Mutating an antibody Fv against the BolA-like protein IbaG/YrbA

An arginine in a loop, just ahead of a helix, was the most distinctive residue of the binding site on IbaG/YrbA, an acid stress-induced BolA-like protein from Pleionea mediterranea. The binder was an antibody Fv made of heavy chain (HC) and light chain (LC) variable domains. All structures and binding effects described here were estimated by computation and would have to be checked by experiment.

Target sequence: MAPEEIKQILEQAFDGADVAADGDGSHFKVRLVSETFDGLRPVKKQQMVYQVLNDHIKSGAIHALSIETYTPQEWEKASKLQLG

Starting design: VH: QVQLPESGPRLVKPSETLSLTCSVSGESISNGQYVWTWIRQHPGKGLEWIGNIHASGSTNYSPSLKTRLTISIDTSKNQFYLRLNSATAADTAVYYCARALHVPYSSGGSSYIIDVWGQGTTVTVSS VL: DIVMTQSPLSLPVTPGEPASISCRSSQSLLHSEGDNALDWYLQKPGQSPQLLIYLADDRASGVPDRFSGSGSGTYFTLKISRVEAEDVGVYYCMQSYQLPLTFGQGTKVEIK

This is the structural model for those sequences.
Amino acid sequence: MAPEEIKQILEQAFDGADVAADGDGSHFKVRLVSETFDGLRPVKKQQMVYQVLNDHIKSGAIHALSIETYTPQEWEKASKLQLG
Amino acid sequence: QVQLPESGPRLVKPSETLSLTCSVSGESISNGQYVWTWIRQHPGKGLEWIGNIHASGSTNYSPSLKTRLTISIDTSKNQFYLRLNSATAADTAVYYCARALHVPYSSGGSSYIIDVWGQGTTVTVSS
Amino acid sequence: DIVMTQSPLSLPVTPGEPASISCRSSQSLLHSEGDNALDWYLQKPGQSPQLLIYLADDRASGVPDRFSGSGSGTYFTLKISRVEAEDVGVYYCMQSYQLPLTFGQGTKVEIK
């Protein structure tokens, strides 16, 4: 499965979300920024994303997956810290 | 329905290697949100975390066991393994494999939520 | 290592009455995002432990609402609003704030 396919699936499931996906065909890393995460605990945000991708994980189309989830406010803060 | 049966020899002689297998069913061991965990329960005592392994092969070991401990994973068999070298009577326990949800925080740090436990297997270390 | 201390270690109960178990950690379990890395488990007689409460106050799936968790930082409480006969067993708190994961000593709950 290609990272672009994971990105498209998540964009369809989370309307208006900012999605970045990367990977080497075996391990994938995804960042998802969405207003739907507002007020949720980190564990709940993570579970929402895994629920969307579950069938692809069970089938083996996604072999290994790491997920980062943010509200837009959280991402604005996190991205500033990363840039310096 | 996720199940985590443990298997391996029930009797281990002192100085030999304690070896156990956890066979995961109902879930892919490659699911990156989880770490695959070994925990033991000593007779008349509480619970002790042994270590975990992620599908990437990354491991964490209890400092008290680290020098004798190897945890490994075989994603093609959907199994992970415990090896504890140089067994002593103090290693007599019920051994559980378990699934833990890994929750990383953006500020650093993590939480681990053990949401599925195996049935447990008793290992006795005795002559 | 974070030391987890439970109280009481033995708790005889009468069905229909409330019960309370406390757990204290040797350092704060509070992450900056507001989660306390403290979970509660029940080990019924002859069974494996099962998750009851995670992150101090969330009930695991299928856990009855008579179970509730509270607390923050270094002090946490598990409450059973009305004890039922099926609630007997050993209750453990566990911290996952840092490795190694560590458990309390357990609280044995049994019918009087």
């Amino acid at each position: 499965m290609a990272p672009e396919e994971i990105k498209q699936i998540l964009e369809q499931a989370f309307d208006g979300a900012d999605v970045a996906a990367d990977g080497d065909g075996s391990h994938f890393k995804v960042r998802l920024v969405s207003e739907t995460f507002d007020g949720l605990r980190p564990v709940k945000k993570q579970q929402m994303v895994y629920q969307v991708l579950n069938d692809h994980i069970k089938s083996g189309a996604i072999h290994a997956l790491s997920i980062e989830t943010y509200t837009p406010q959280e991402w604005e803060k996190a991205s500033k810290l990363q840039l310096g | 329905q996720v199940q985590l049966p443990e298997s391996g020899p029930r009797l281990v002689k002192p100085s030999e290697t304690l070896s156990l297998t956890c066979s995961v069913s109902g879930e892919s061991i490659s699911n990156g949100q989880y770490v695959w965990t070994w925990i033991r329960q000593h007779p008349g005592k509480g619970l002790e975390w042994i270590g975990n392994i992620h599908a990437s092969g990354s491991t964490n070991y209890s400092p008290s066991l680290k020098t004798r401990l190897t945890i490994s994973i075989d994603t093609s068999k959907n199994q992970f393994y415990l090896r504890l070298n140089s067994a002593t009577a103090a290693d007599t326990a019920v051994y559980y494999c378990a699934r833990a949800l890994h929750v990383p925080y953006s500020s650093g740090g993590s939480s681990y939520i053990i949401d599925v436990w195996g049935q447990g297997t008793t290992v006795t270390v005795s002559s | 290592d974070i030391v987890m201390t439970q109280s009481p270690l033995s708790l005889p109960v009468t069905p229909g009455e409330p019960a309370s178990i406390s757990c204290r950690s040797s350092q704060s379990l509070l992450h900056s995002e507001g989660d306390n890395a403290l979970d509660w488990y029940l080990q019924k007689p002859g069974q494996s432990p099962q998750l009851l409460i995670y992150l101090a106050d969330d009930r695991a799936s299928g856990v009855p609402d008579r179970f509730s968790g509270s607390g923050s930082g270094t002090y946490f409480t598990l409450k059973i609003s009305r004890v039922e006969a099926e609630d007997v067993g050993v209750y453990y708190c566990m911290q996952s704030y840092q490795l190694p994961l560590t458990f309390g000593q357990g609280t044995k709950v049994e019918i009087k």

Residues were numbered sequentially along each chain, not by an antibody scheme. In the starting model that arginine, target R41, formed salt bridges with LC D35, D57 and D58. The third HC loop, CDR-H3, met the helix at target P42, V43 and Q46, while CDR-H1 reached target Y50, I57 and H63. Each candidate was made from, and compared with, the best design so far, called the reference.

The first candidate carried HC N31M, at a CDR-H1 asparagine that rested against target I57. Predicted binding was essentially unchanged, and the mutation was not kept. Methionine lay against the same isoleucine, so a more hydrophobic side chain apparently added little to this contact.

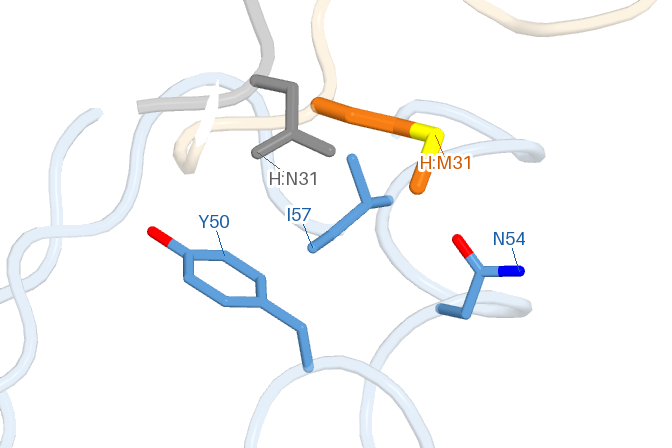
HC N31M is shown with the old side chain in gray, the new one in orange, and target Y50, N54 and I57 in blue. Here and below, any dashes link polar atoms that lie close in one sampled model; the discussion ignores those that don't recur across predictions.

The next candidate combined HC S28V and S30N in the same loop. HC S28 had no stable contact with the target, and HC S30 leaned on target H63. The pair was predicted to strengthen binding and became the reference. The valine packed against target K58, while the asparagine only grazed target I57, I62 and H63. The methylene groups of lysine offer a plausible nonpolar surface for valine, but neither mutation was tested alone.

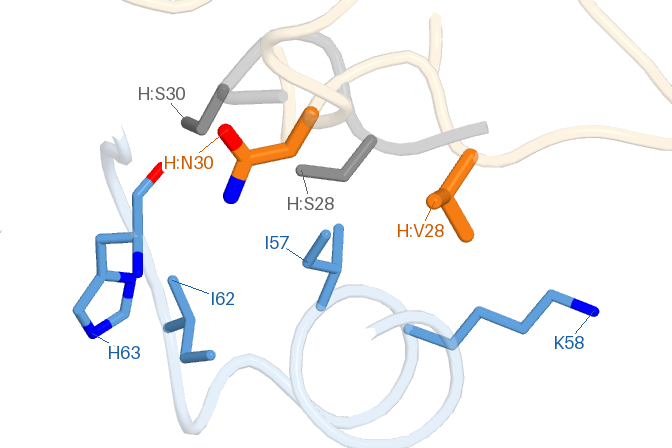
HC S28V and S30N are shown with target I57, K58, I62 and H63.

In CDR-H3, HC L101N was paired with HC H102A. The leucine had packed against target V43 and Q47, and the histidine backbone had hydrogen-bonded to target Q46. The calculation strongly disfavored this candidate, and it was discarded. The complex could not be modelled reliably, leaving no new contacts to inspect. Lost nonpolar surface or an altered loop shape could have been responsible.

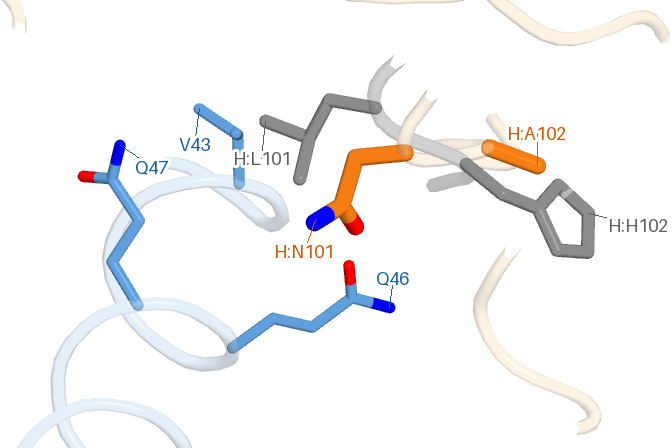
HC L101N and H102A are shown with target V43, Q46 and Q47.

HC G32D gave a side chain to a CDR-H1 glycine that had only brushed target Y50. The predicted effect was positive, and the mutation was carried forward. Aspartate formed a hydrogen bond to the backbone of target L65, although HC L101 no longer packed against target V43. A strand can present backbone NH groups that lack a partner, and a short carboxylate probably suited the one at target L65.

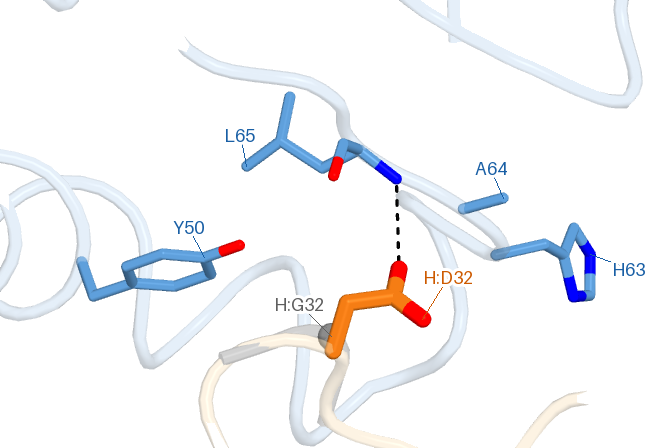
HC G32D is shown with target Y50, H63, A64 and L65.

LC L55G removed a CDR-L2 side chain that lay against target R41. This was predicted to weaken binding greatly, so leucine stayed. The glycine backbone hydrogen-bonded to the arginine, and LC Y54 gained contact with target V43. Neither seemed to replace the nonpolar support that leucine had given the long arginine side chain.

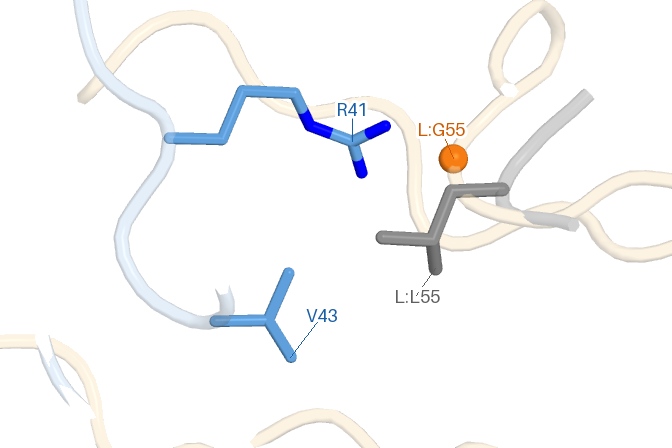
LC L55G is shown with target R41 and V43.

Another candidate joined LC L55V with HC N31D, changing the leucine beside target R41 and the asparagine beside target I57. Its predicted effect was strongly negative, and neither mutation was retained. The aspartate still touched target I57, but the valine packed against target V43 instead of R41. Elsewhere, HC D32 met target A64, and LC D35 gained contact with target P42 and a hydrogen bond to the target V43 backbone. Lost packing on the arginine may have outweighed these additions, though the new HC charge could also have contributed.

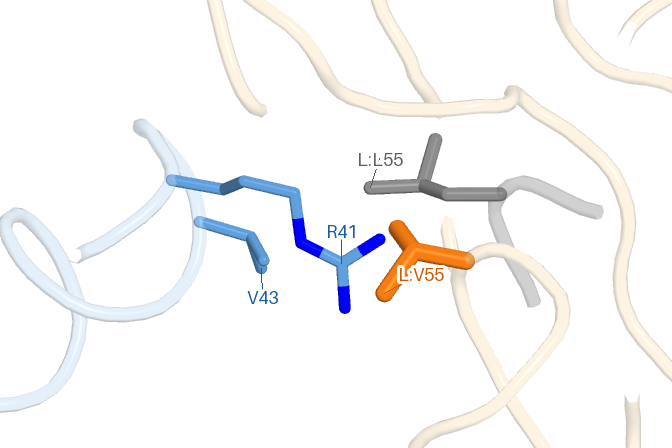
LC L55V is shown with target R41 and V43.

HC Y105N replaced the CDR-H3 tyrosine that sat against target P42. It was predicted to diminish binding sharply and was rejected. Asparagine made no lasting target contact, and a new contact between HC D32 and target A64 did not compensate. Aromatic rings often pack well against proline, and the small amide probably could not cover that surface.

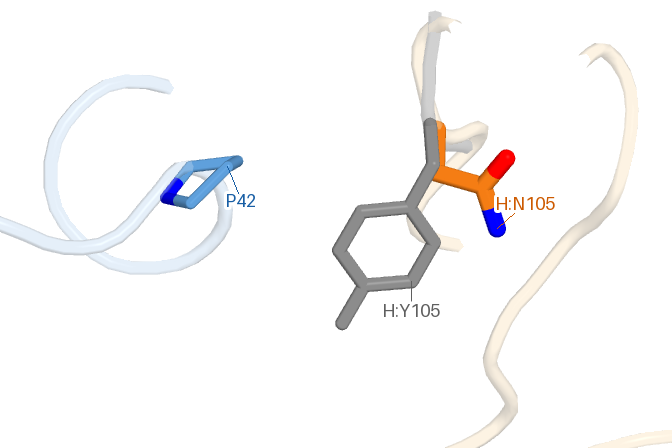
HC Y105N is shown with target P42.

The neighboring mutation, HC S106L, changed a serine with no regular partner on the target. The calculation was indifferent to it, and the reference stood. Leucine reached target E68 and Y70, outside the main site, but these added contacts brought no evident benefit.

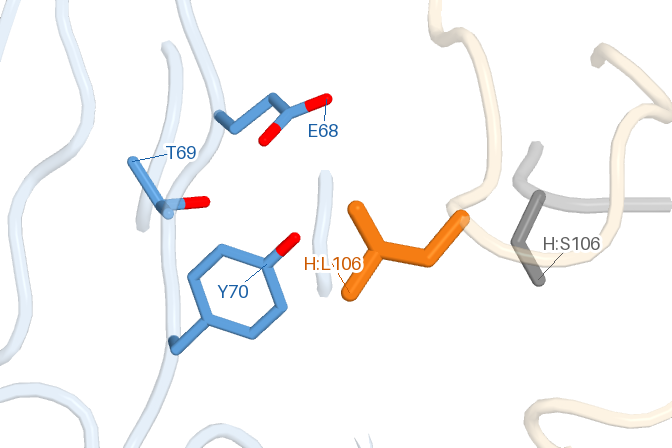
HC S106L is shown with target E68, T69 and Y70.

HC D32G and G108S were then tried together. The aspartate had bonded to the target L65 backbone, whereas HC G108 had made no consistent contact. The combination was predicted to weaken binding and was dropped. The restored glycine merely skimmed target Y50, and the new serine found no partner. Loss of the hydrogen bond was the likelier cause, given the earlier result for HC G32D alone, although an effect of the serine could not be excluded.

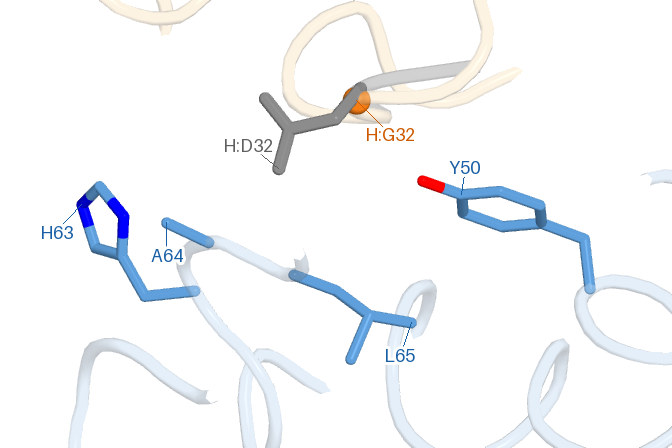
HC D32G is shown with target Y50, H63, A64 and L65.

LC E33D shortened a CDR-L1 glutamate that had faint contact with target P42. The predicted effect was neutral, so glutamate remained. Aspartate had no stable target contact, while HC L101 regained its packing against target V43. The charge was conserved, and the lost contact had probably been too marginal to matter.

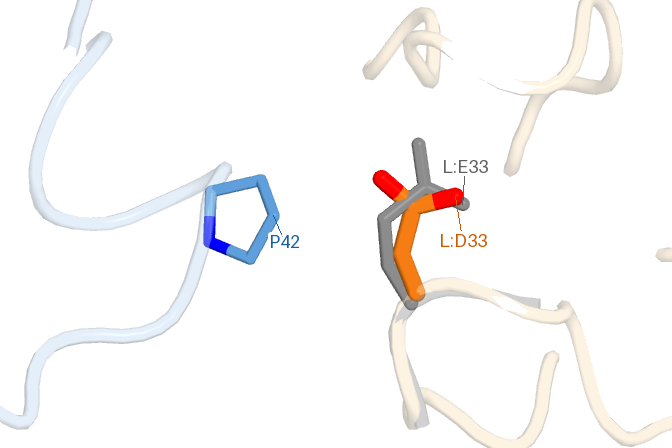
LC E33D is shown with target P42.

In the same loop, LC D35L replaced an aspartate that formed a salt bridge with target R41. This candidate was heavily disfavored by the calculation and was set aside. No dependable arrangement of the complex emerged. Leucine cannot pair with a positively charged guanidinium group, so the result suggested that the CDR-L2 aspartates could not make up for the missing carboxylate.

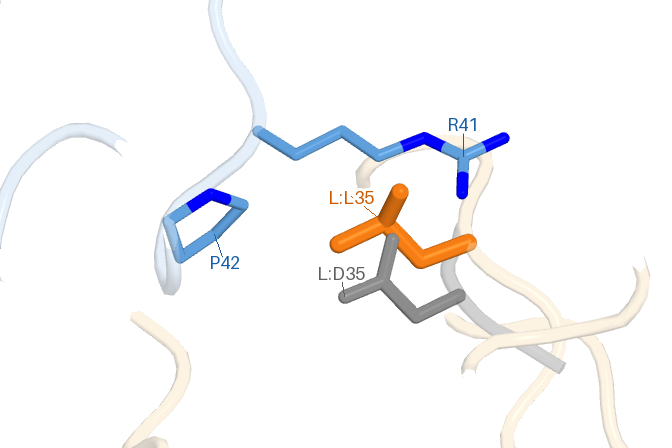
LC D35L is shown with target R41 and P42.

HC L101I exchanged leucine for its isomer at a position that, in the current reference, only lightly touched target V43 and Q47. The mutation was predicted to boost binding and entered the reference. Isoleucine made similarly light contact with target V43, Q46 and Q47, so the contacts did not explain the gain. Branching nearer the backbone may have steadied CDR-H3.

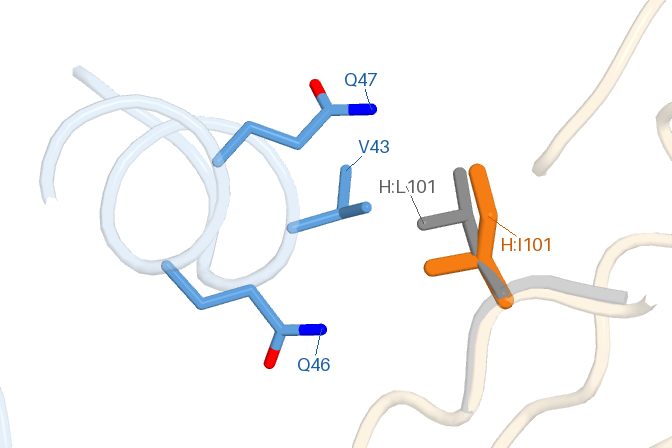
HC L101I is shown with target V43, Q46 and Q47.

HC D32V put a nonpolar side chain in place of the aspartate bonded to the target L65 backbone. Predicted binding weakened greatly, and aspartate was kept. Valine packed against target Y50 and I57, but its side chain could not accept a hydrogen bond. Together with the glycine results, this implied that the position needed a particular polar interaction more than it needed bulk.

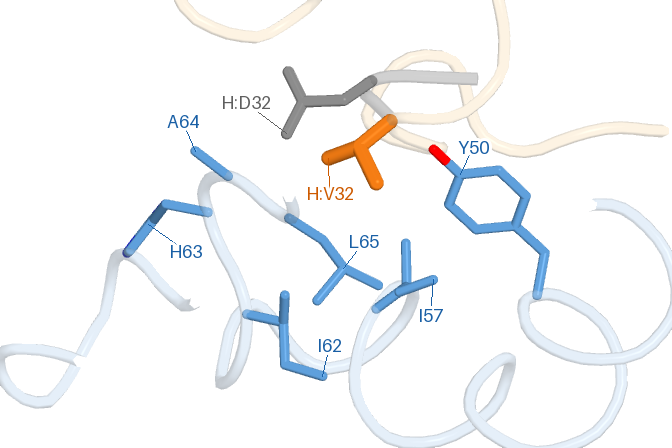
HC D32V is shown with target Y50, I57, I62, H63, A64 and L65.

LC L55M substituted a flexible, unbranched side chain for the leucine, which now contacted both target R41 and V43. The calculation disfavored it by a wide margin, and the reference was unchanged. Methionine kept the contact with target V43 and made a backbone hydrogen bond to target R41, but did not pack against it. The arginine also lost its salt bridge with LC D35 and its packing with LC D58. HC N31 left target I57, while HC D32 gained packing against target L65 and LC D35 against target P42. Glycine, valine and methionine had all failed to pack against the arginine, suggesting that the shape of leucine mattered beyond its hydrophobicity.

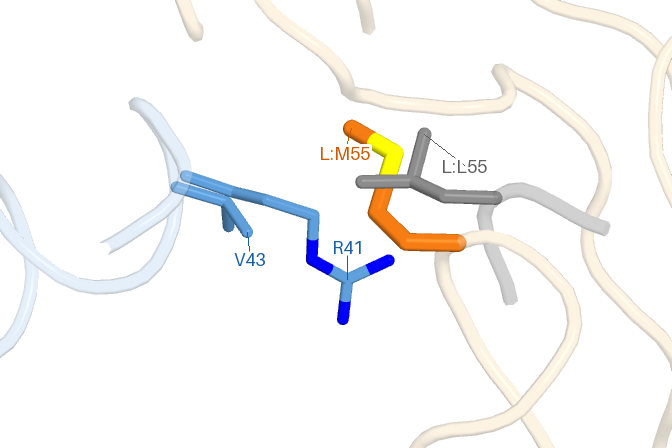
LC L55M is shown with target R41 and V43.

HC S106L was tried again, now alongside HC I101, with the serine still lacking a stable target contact. Predicted binding hardly moved, and the mutation was not adopted. Leucine touched target Y70 and HC N30 gained a hydrogen bond to target H63, while LC D58 lost packing against target R41. These changes may have cancelled, or each may have counted for little.

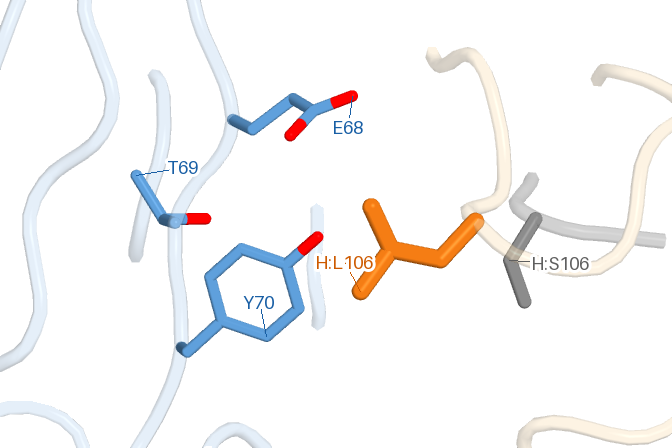
HC S106L is shown with target E68, T69 and Y70.

A further candidate combined HC I113G with the framework mutation LC Y54W. The CDR-H3 isoleucine had grazed target V43, and the tyrosine had hydrogen-bonded to target K44. The predicted effect was negative, and both original residues stayed. Glycine made no stable contact, and tryptophan packed against target V43 without bonding to the lysine. LC E33 gained packing against target P42, and LC D58 lost it against target R41. The missing tyrosine hydroxyl and a looser CDR-H3 were both plausible causes, and this candidate could not separate them.

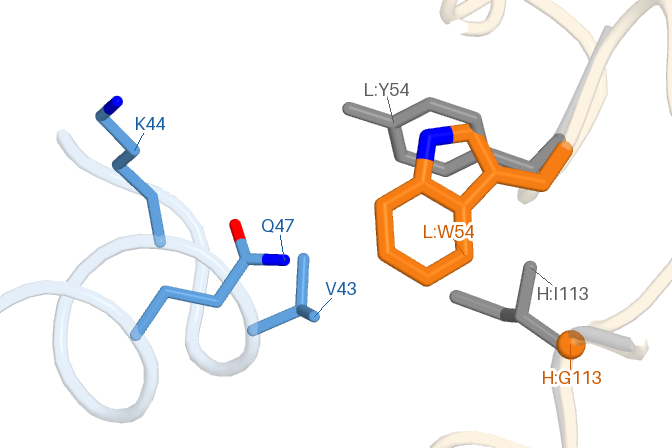
LC Y54W and HC I113G are shown with target V43, K44 and Q47.

LC E33D was also revisited, in a reference where the glutamate had no persistent target contact. The calculation neither favored nor disfavored it, and the reference held. Aspartate likewise stayed clear of the target, as might be expected at the edge of an interface.

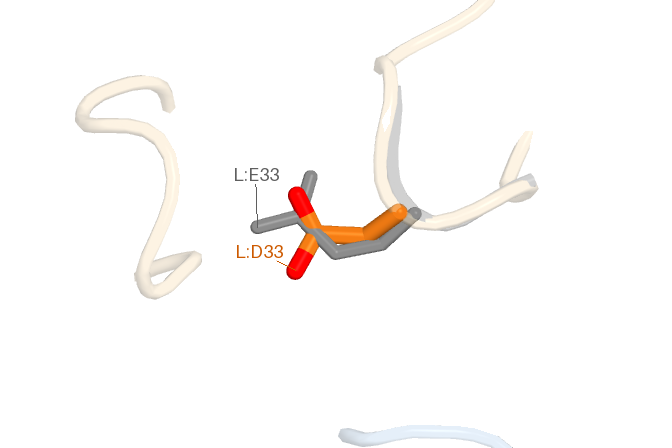
LC E33D is shown with no target residue near enough to be drawn.

The best design overall carried HC S28V, S30N, G32D and L101I, with the LC unchanged. Together these mutations were predicted to strengthen binding greatly over the starting design, and the interface was modelled with confidence.

Final design: VH: QVQLPESGPRLVKPSETLSLTCSVSGEVINNDQYVWTWIRQHPGKGLEWIGNIHASGSTNYSPSLKTRLTISIDTSKNQFYLRLNSATAADTAVYYCARAIHVPYSSGGSSYIIDVWGQGTTVTVSS VL: DIVMTQSPLSLPVTPGEPASISCRSSQSLLHSEGDNALDWYLQKPGQSPQLLIYLADDRASGVPDRFSGSGSGTYFTLKISRVEAEDVGVYYCMQSYQLPLTFGQGTKVEIK

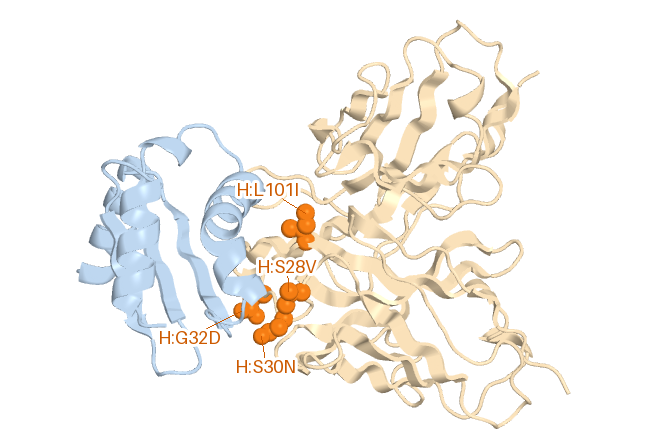
The whole final complex is shown with the target in pale blue, the binder in pale orange, and the side chains that differ from the start as orange spheres.

The predictions favored a binder that surrounded target R41 with carboxylates at LC 35, 57 and 58 and supported it with leucine at LC 55. Along the helix, they favored tyrosine at HC 105 against target P42 and isoleucine over leucine at HC 101. The preferred design also kept HC V103 against target P42 and V43, HC Q33 against target Y50, the HC H102 backbone bonded to target Q46, and LC Y54 bonded to target K44, although none of these binder residues was varied alone. In CDR-H1, the calculation favored aspartate at HC 32 to meet the target L65 backbone, and the pair HC V28 and N30, which in the final model met target K58 and the target H63 backbone, respectively.

The changes to avoid, by the same predictions, were nonpolar replacements for LC D35 or HC D32, smaller or unbranched replacements for LC L55, and a small polar residue in place of HC Y105. The paired mutations at HC 101 and 102, and at HC 113 and LC 54, were also disfavored. Extra hydrophobic bulk at HC 31 or 106 and a shorter acid at LC 33 made little difference. In these models, matching the charge, shape and backbone groups of the target counted for more than adding contacts.